Redesigning a helical minibinder against a YmaF family protein

Target, a YmaF family protein from Paenibacillus (possibly a single domain of it): MDKESAMPQQKVREQPAHAHFYRAVTSVSLGHSHILEFYVYPANGDAYDGHQHNYQGHTMVNRGHFHRVIGTTGPAIPLPDGSHIHEVYDRVDDEPFSFQGGYYSTETGIPRHEHTFEGPTGPGIGYWPPGW

Starting binder, 89 residues: RRLRRAKRRFLRRLRRLKRRFRRMSFEDFVRELRRILREHREAAMRLMNDLIRFIFEILEIALRIGVSQEEFMRQSRTLMEIIEELARQ

The two are predicted to dock like this:
């Protein structure tokens, strides 16, 4: 998209930075699940270049604890309307944490356990506006 | 004078701050958010899921107004650190 100096492919600075919202309900483990909501980190790219987004976050609290997540989406998947999405398939960190007793205190009321999550992101959001 | 009333007041303060986000520097936004969390600590701790959702709503606004990738990552990290700081106390 950005072709400001005829050919500098390593200097495509005007491609919009964008991110995607991700929402899923994790798999059930030990009789419960978590809601997971985050934006993947922004990246430059378009529907056809195979770019990926890194992400980091936490699940929402359920049963007194949450899990941390960190990972990378699959490559861009074009949609018919010209937008794109990414598939996600991953697992949460198995250590349960709570906000009580300090920052990321291990929650000792439940054993270590995993949840998986999968599904697509929403479409890309964001741009590089002039004059920001 | 009930806890339910305190929770509603806290959430109202967050909504008012959200409306101002586009009109203030990120540094001023963080200062105000820290003040609200300090003044409403009990409610904030009980409504941690709502606070996390508020943070993601702010980050969506940042994306829509077009902050740079580096700035978005900085803002995201800072806001999550505020959550973590709240939990440490």
């Amino acid at each position: 998209m950005d072709k400001e100096s005829a050919m500098p492919q390593q200097k495509v600075r005007e491609q919009p930075a964008h991110a995607h919202f991700y929402r899923a309900v994790t798999s059930v483990s030990l009789g419960h699940s978590h809601i997971l909501e985050f934006y993947v980190y922004p990246a430059n790219g378009d529907a056809y270049d195979g770019h990926q987004h890194n992400y980091q976050g936490h699940t929402m609290v359920n049963r007194g604890h949450f899990h941390r997540v960190i990972g990378t989406t699959g490559p861009a998947i074009p949609l018919p309307d010209g937008s794109h999405i990414h598939e996600v398939y991953d697992r949460v960190d198995d250590e349960p944490f709570s906000f009580q007793g300090g920052y990321y205190s291990t929650e000792t009321g439940i054993p270590r356990h995993e949840h998986t999550f999968e599904g697509p992101t929403g479409p890309g959001i964001g741009y590089w506006p002039p004059g920001w | 004078r009930r806890l339910r009333r305190a929770k509603r007041r806290f959430l109202r303060r967050l909504r008012r701050l959200k409306r101002r986000f586009r009109r203030m520097s990120f540094e001023d936004f963080v200062r105000e958010l820290r003040r609200i969390l300090r003044e409403h600590r009990e409610a904030a701790m009980r409504l941690m899921n709502d606070l996390i959702r508020f943070i993601f709503e702010i980050l969506e606004i940042a994306l829509r107004i077009g902050v740079s990738q580096e700035e978005f990552m900085r803002q995201s990290r800072t806001l999550m650190e505020i959550i973590e700081e709240l939990a440490r106390q």

The site considered here spanned strands and loops of the target. The strands supplied F21, E37 to Y39, Q56 to H58, R68, F99, Y103 and Y104. The loops supplied Q15 to A19, Y41 to N44, T59 to V61, F66, G102, I125 and G126. All structures and outcomes below came from computation, and none was measured in an experiment.

The starting binder could not be placed reliably on the target. It served as the first running best, and each trial was built on the running best and compared with it. Every change was made in the binder.

Trial 1. R53K and I65V in helix 3, together with A87Q in helix 4, were predicted to diminish binding. The first two were conservative, keeping a positive charge and a branched hydrophobic side chain, while the third replaced a methyl group with a longer polar amide. The variant had no dependable placement on the target either, so contacts could not account for the loss. The start remained the running best.

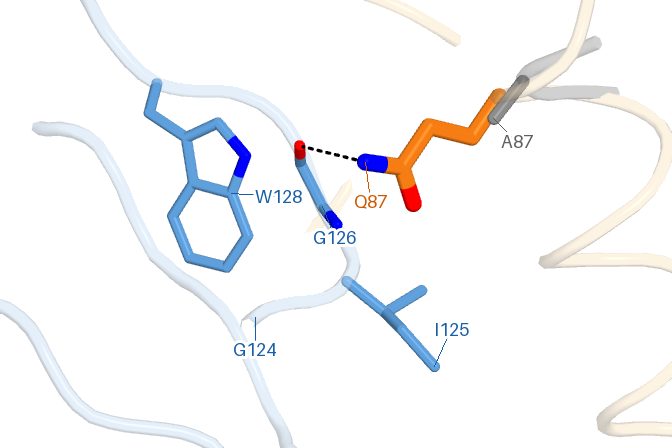
A87Q near target G124, I125, G126 and W128, with the old binder laid onto the new pose, the old side chain in gray, the new one in orange and target residues in blue. Here and below, any dashes link polar atoms that lie close in one sampled model; the text counts only contacts that most of the models share.

Trial 2. With R53F in helix 3, S68N in the loop after it and R88L in helix 4, the binder was predicted to bind worse. Two positive charges gave way to hydrophobic groups, and a small loop hydroxyl became an amide. The added greasy surface did not bring a settled binding mode, and the changes were dropped.

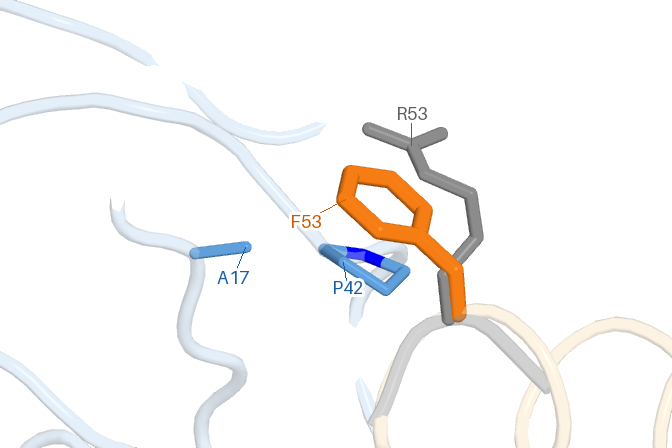
R53F near target A17 and P42, with the old binder laid onto the new pose.

Trial 3. R53E and I65E in helix 3, plus Q69E in helix 4, came out behind in the prediction. The three glutamates reversed one charge and put acids in place of a hydrophobic and a neutral polar side chain. The binder's position stayed uncertain, so neither repulsion nor a buried charge could be identified as the cause.

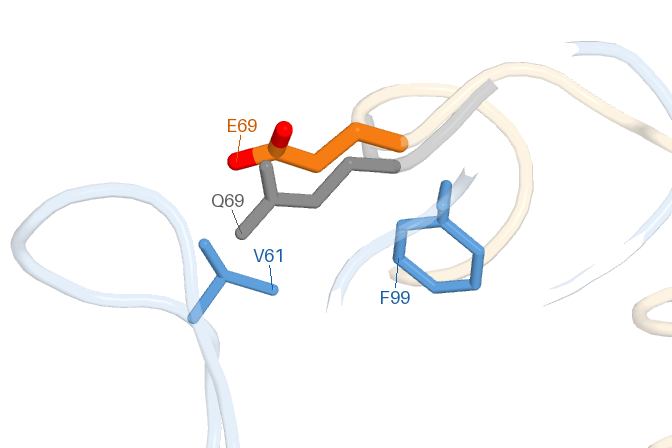
Q69E near target V61 and F99, with the old binder laid onto the new pose.

Trial 4. N49H, alone in helix 3, was predicted to diminish binding. Histidine can donate and accept hydrogen bonds as asparagine does, but it does so from a bulkier ring. Neither residue could be assigned a target partner, and N49 was retained.

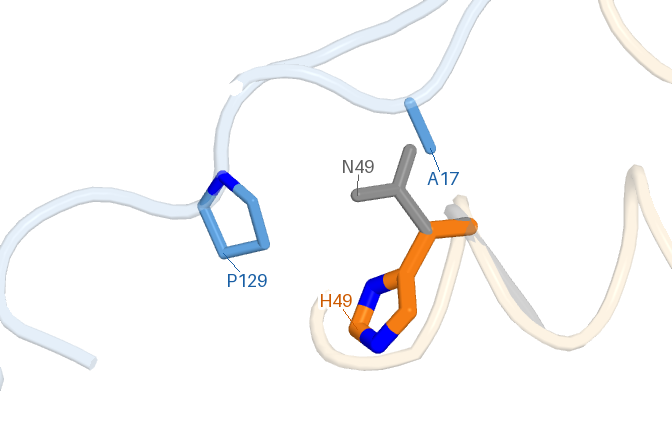
N49H near target A17 and P129, with the old binder laid onto the new pose.

Trial 5. The single change F72L in helix 4 came out behind in the prediction. The position stayed hydrophobic but lost its aromatic ring and some volume. In the starting background this was not enough to define an interface, and it was not kept.

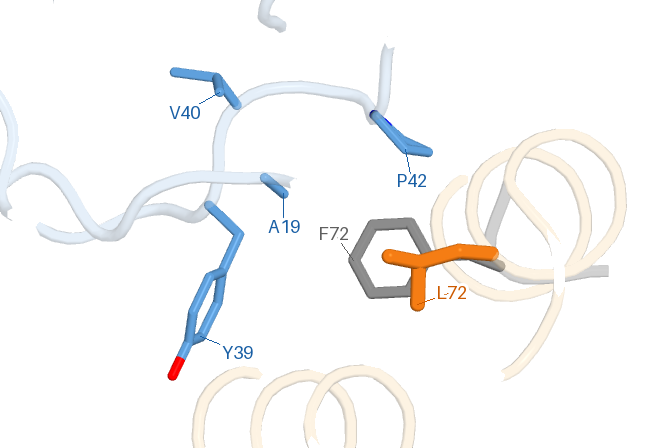
F72L near target A19, Y39, V40 and P42.

Trial 6. A variant carrying M48A and I65F in helix 3 and E84Q in helix 4 was predicted to bind worse. It lost most of a long hydrophobic side chain at 48, gained a ring at 65 and gave up a negative charge at 84. With the complex still ill defined, the loss could not be traced to any one of these.

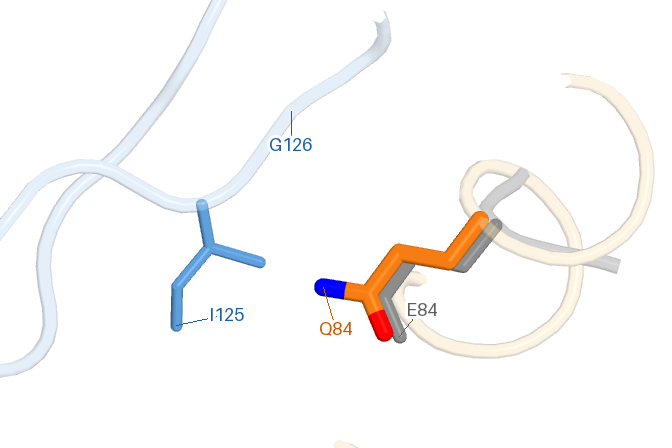
E84Q near target I125 and G126, with the old binder laid onto the new pose.

Trial 7. R64E in helix 3 was predicted to diminish binding. It reversed the charge and shortened the side chain, and either could have mattered. There were no trustworthy contacts to decide between them, and R64 stayed.

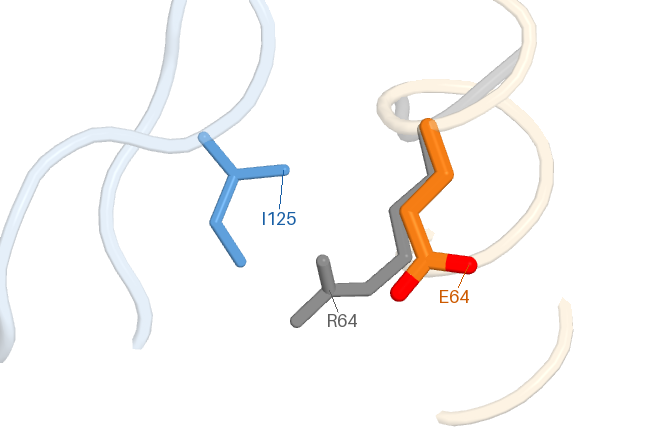
R64E near target I125.

Trial 8. R53Q and R64M in helix 3, combined with Q69F in helix 4, came out behind in the prediction. Two arginines became neutral while remaining fairly long, and a polar amide became an aromatic ring. The binder again found no clear seat. Every variant that replaced R53 had lost ground, but each carried other changes, so the arginine's own contribution was unresolved.

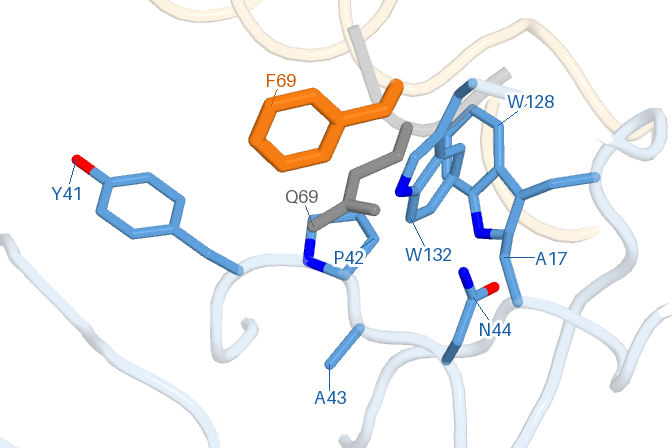
Q69F near target A17, Y41, P42, A43, N44, W128 and W132.

Trial 9. Given I52V and L59W in helix 3 and R88W in helix 4, the binder was predicted to bind worse. One branched side chain was trimmed and two large indoles were added. Tryptophan can bury a great deal of surface where a matching hollow exists, but no reliable fit emerged here.

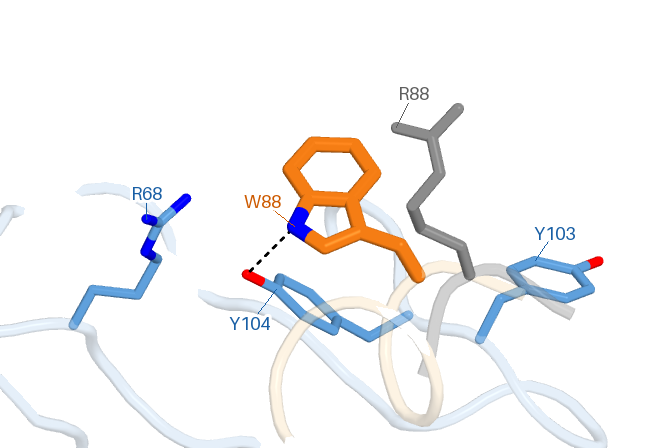
R88W near target R68, Y103 and Y104, with the old binder laid onto the new pose.

Trial 10. G66Y, in the loop between helices 3 and 4, was predicted to diminish binding. Glycine allows backbone angles that other residues adopt poorly, so tyrosine may have strained the turn. That was only an inference from general chemistry, since neither version could be located on the target with any certainty.

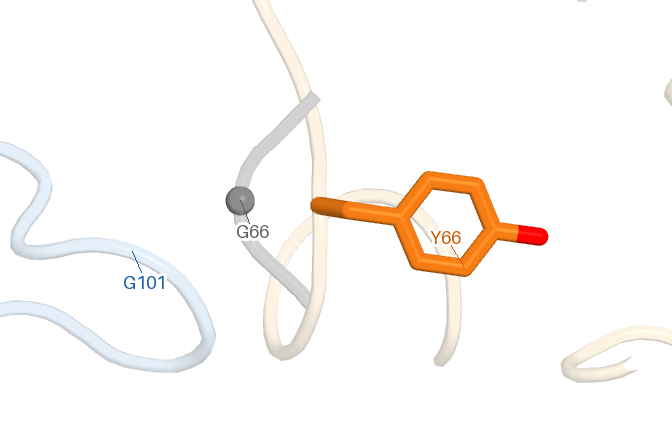
G66Y near target G101, with the old binder laid onto the new pose.

Trial 11. R88T, at the end of helix 4, left predicted binding about the same. Exchanging a long cationic side chain for a short polar one made little difference so close to the terminus, and the placement remained unresolved. The starting binder was still the running best.

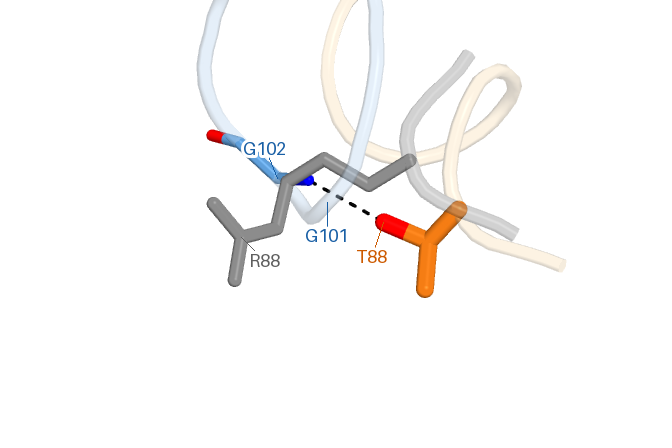
R88T near target G101 and G102, with the old binder laid onto the new pose.

Trial 12. N49Y and E60I in helix 3, with M73W in helix 4, came out behind in the prediction. An amide and an acid became more hydrophobic residues, and a flexible methionine became a rigid indole. No credible interface formed to explain the result, and the set was discarded.

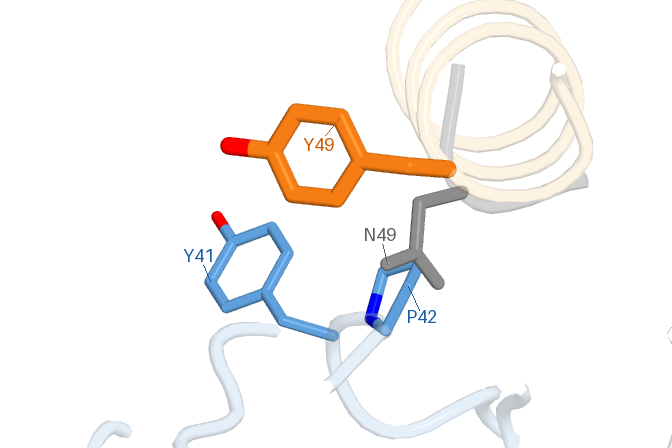
N49Y near target Y41 and P42, with the old binder laid onto the new pose.

Trial 13. M45I and F56N in helix 3, together with F72L in helix 4, were predicted to boost binding greatly. Where the old residues had no definable partners, the new ones sat in a well-defined complex. Binder I45 rested against target F99, and binder L72 met target A17 and P42, both nonpolar pairings. Binder N56 lay against the rings of target F21 and Y39 and hydrogen bonded to the backbone of target E37.

A short amide plausibly suited that spot because it could fit beside the rings and satisfy a strand's backbone, which a phenylalanine side chain cannot do. Still, no single change could be credited. F72L alone had come out behind in trial 5, so the gain probably needed one or both of the helix 3 changes. All three were carried forward as the new running best.

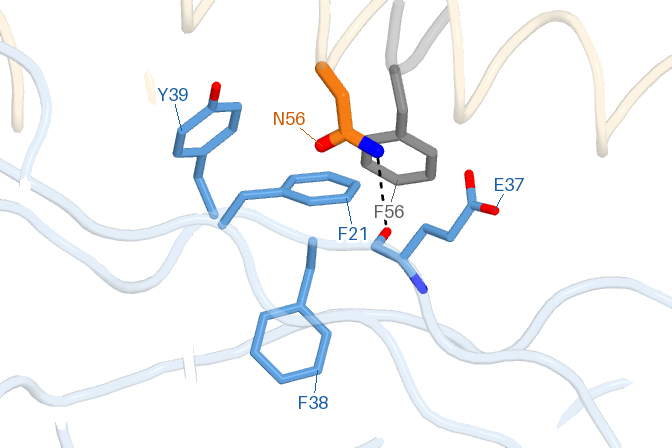
F56N near target F21, E37, F38 and Y39.

Trial 14. With I45Y in helix 3, the binder was predicted to bind worse. Isoleucine had contacted target F99. Tyrosine kept that contact, reached target G102 and formed a hydrogen bond to its backbone, so the contacts alone did not explain the loss. The long, rigid ring may have fitted less comfortably than the compact isoleucine, and a hydrogen bond gains little if it merely replaces one with water. I45 was retained.

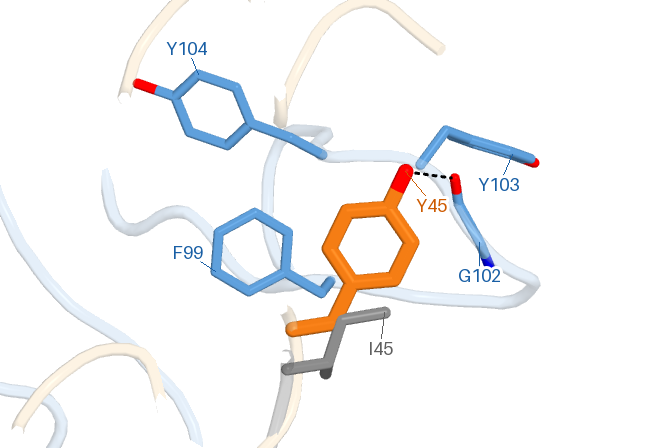
I45Y near target F99, G102, Y103 and Y104.

Trial 15. M80Y in helix 4 came out far ahead in the prediction. Methionine had only grazed target Y41, Q56, G57 and H58, whereas tyrosine settled firmly against Q56, G57 and H58. Glycine leaves a strand's backbone uncovered, and a flat ring probably filled the space above G57 better than a thin, flexible chain.

The effect extended to helix 3, where binder I45 gained contact with target G102 and binder M48 with target Y104. This suggested that the binder as a whole had seated more closely. As the only change, M80Y could take the credit, and it joined the running best.

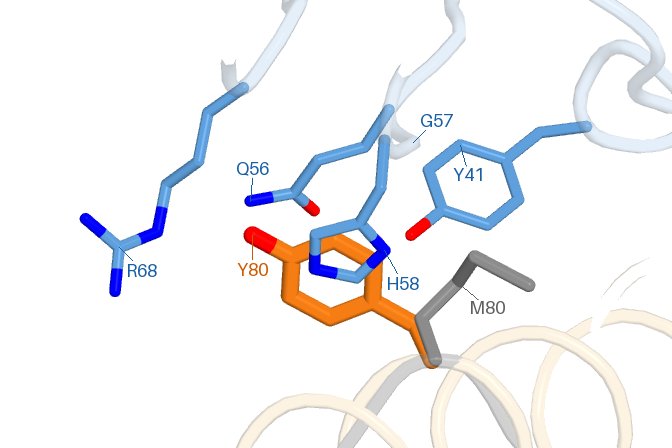
M80Y near target Y41, Q56, G57, H58 and R68.

Trial 16. R22V in a loop, M48F in helix 3 and L72W in helix 4 were together predicted to diminish binding sharply. Position 22 had no lasting contact with the target as either residue. Binder M48 had nestled among target H58, V61, F66 and Y104; phenylalanine kept V61 and F66 and picked up F99, but lost H58 and Y104. Binder L72 had touched target P42, and tryptophan extended that to Y39 and Y41.

The binder also shifted on the target. Its E84 gained nonpolar contact with target Y104 and its A87 with target F99, but along helix 3 its I45 parted from target G102, its I52 from target M60 and its L59 from target Y39. The larger rings may have levered that helix out of place, although their separate effects were not tested. The changes were dropped.

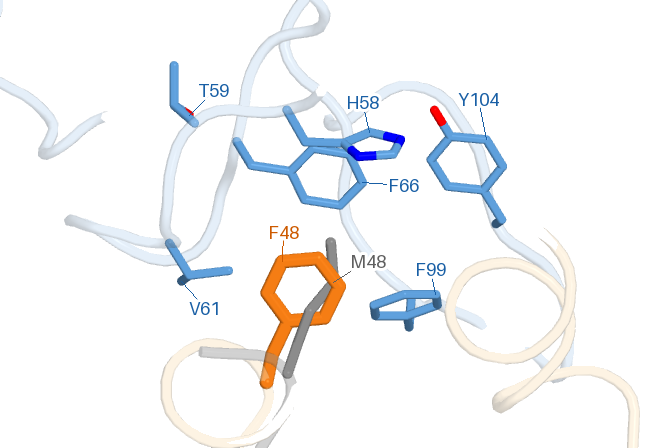
M48F near target H58, T59, V61, F66, F99 and Y104.

The best design overall was that of trial 15, carrying M45I, F56N, F72L and M80Y. It was predicted to bind far better than the start, through a confidently modelled interface.

Final binder: RRLRRAKRRFLRRLRRLKRRFRRMSFEDFVRELRRILREHREAAIRLMNDLIRFINEILEIALRIGVSQEELMRQSRTLYEIIEELARQ

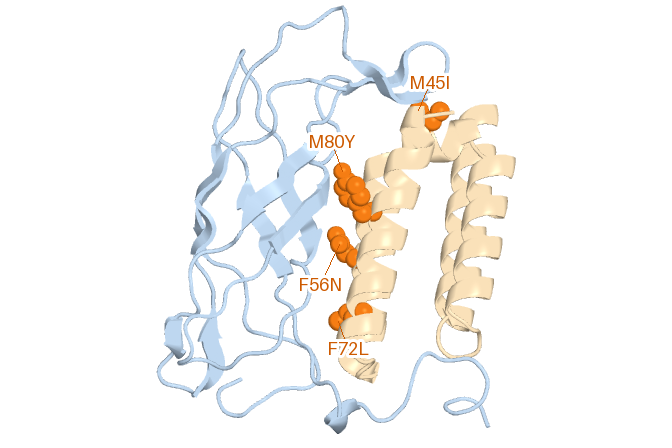
The whole final complex, with the target in pale blue, the binder in pale orange and the side chains that differ from the start as orange spheres.

For this target, the predictions favored a binder that laid helices 3 and 4 across the site. On helix 3 they favored medium-sized, nonaromatic hydrophobic side chains: I45 against target F99 and G102, M48 among target H58, V61, F66 and Y104, I52 on target M60, and L59 and L63 around target Y39. Polar residues lay between them. Binder R41, N49 and N56 hydrogen bonded to the target backbone at G102, V61 and E37, respectively, while binder R53 formed a salt bridge with target E37 and binder E60 a hydrogen bond with target Y39.

On helix 4, the best-supported preference was a tyrosine ring at 80, lying over target Q56 to H58. Nearby, binder E84 hydrogen bonded to target H58 and paired with target R68. Binder L72, M73, S76 and R77 covered target Y41 and P42, and binder Q69 hydrogen bonded to target N44. Most of these roles were read from the final model and were not tested singly within that complex.

The predictions argued against adding bulk indiscriminately. Tyrosine at 45 fell behind despite an extra hydrogen bond, and the variant with larger rings at both 48 and 72 shifted and fell far behind. They favored an aromatic ring where the old side chain had only loosely reached the target, with leaner hydrophobic and hydrogen-bonding side chains kept where the fit was already close.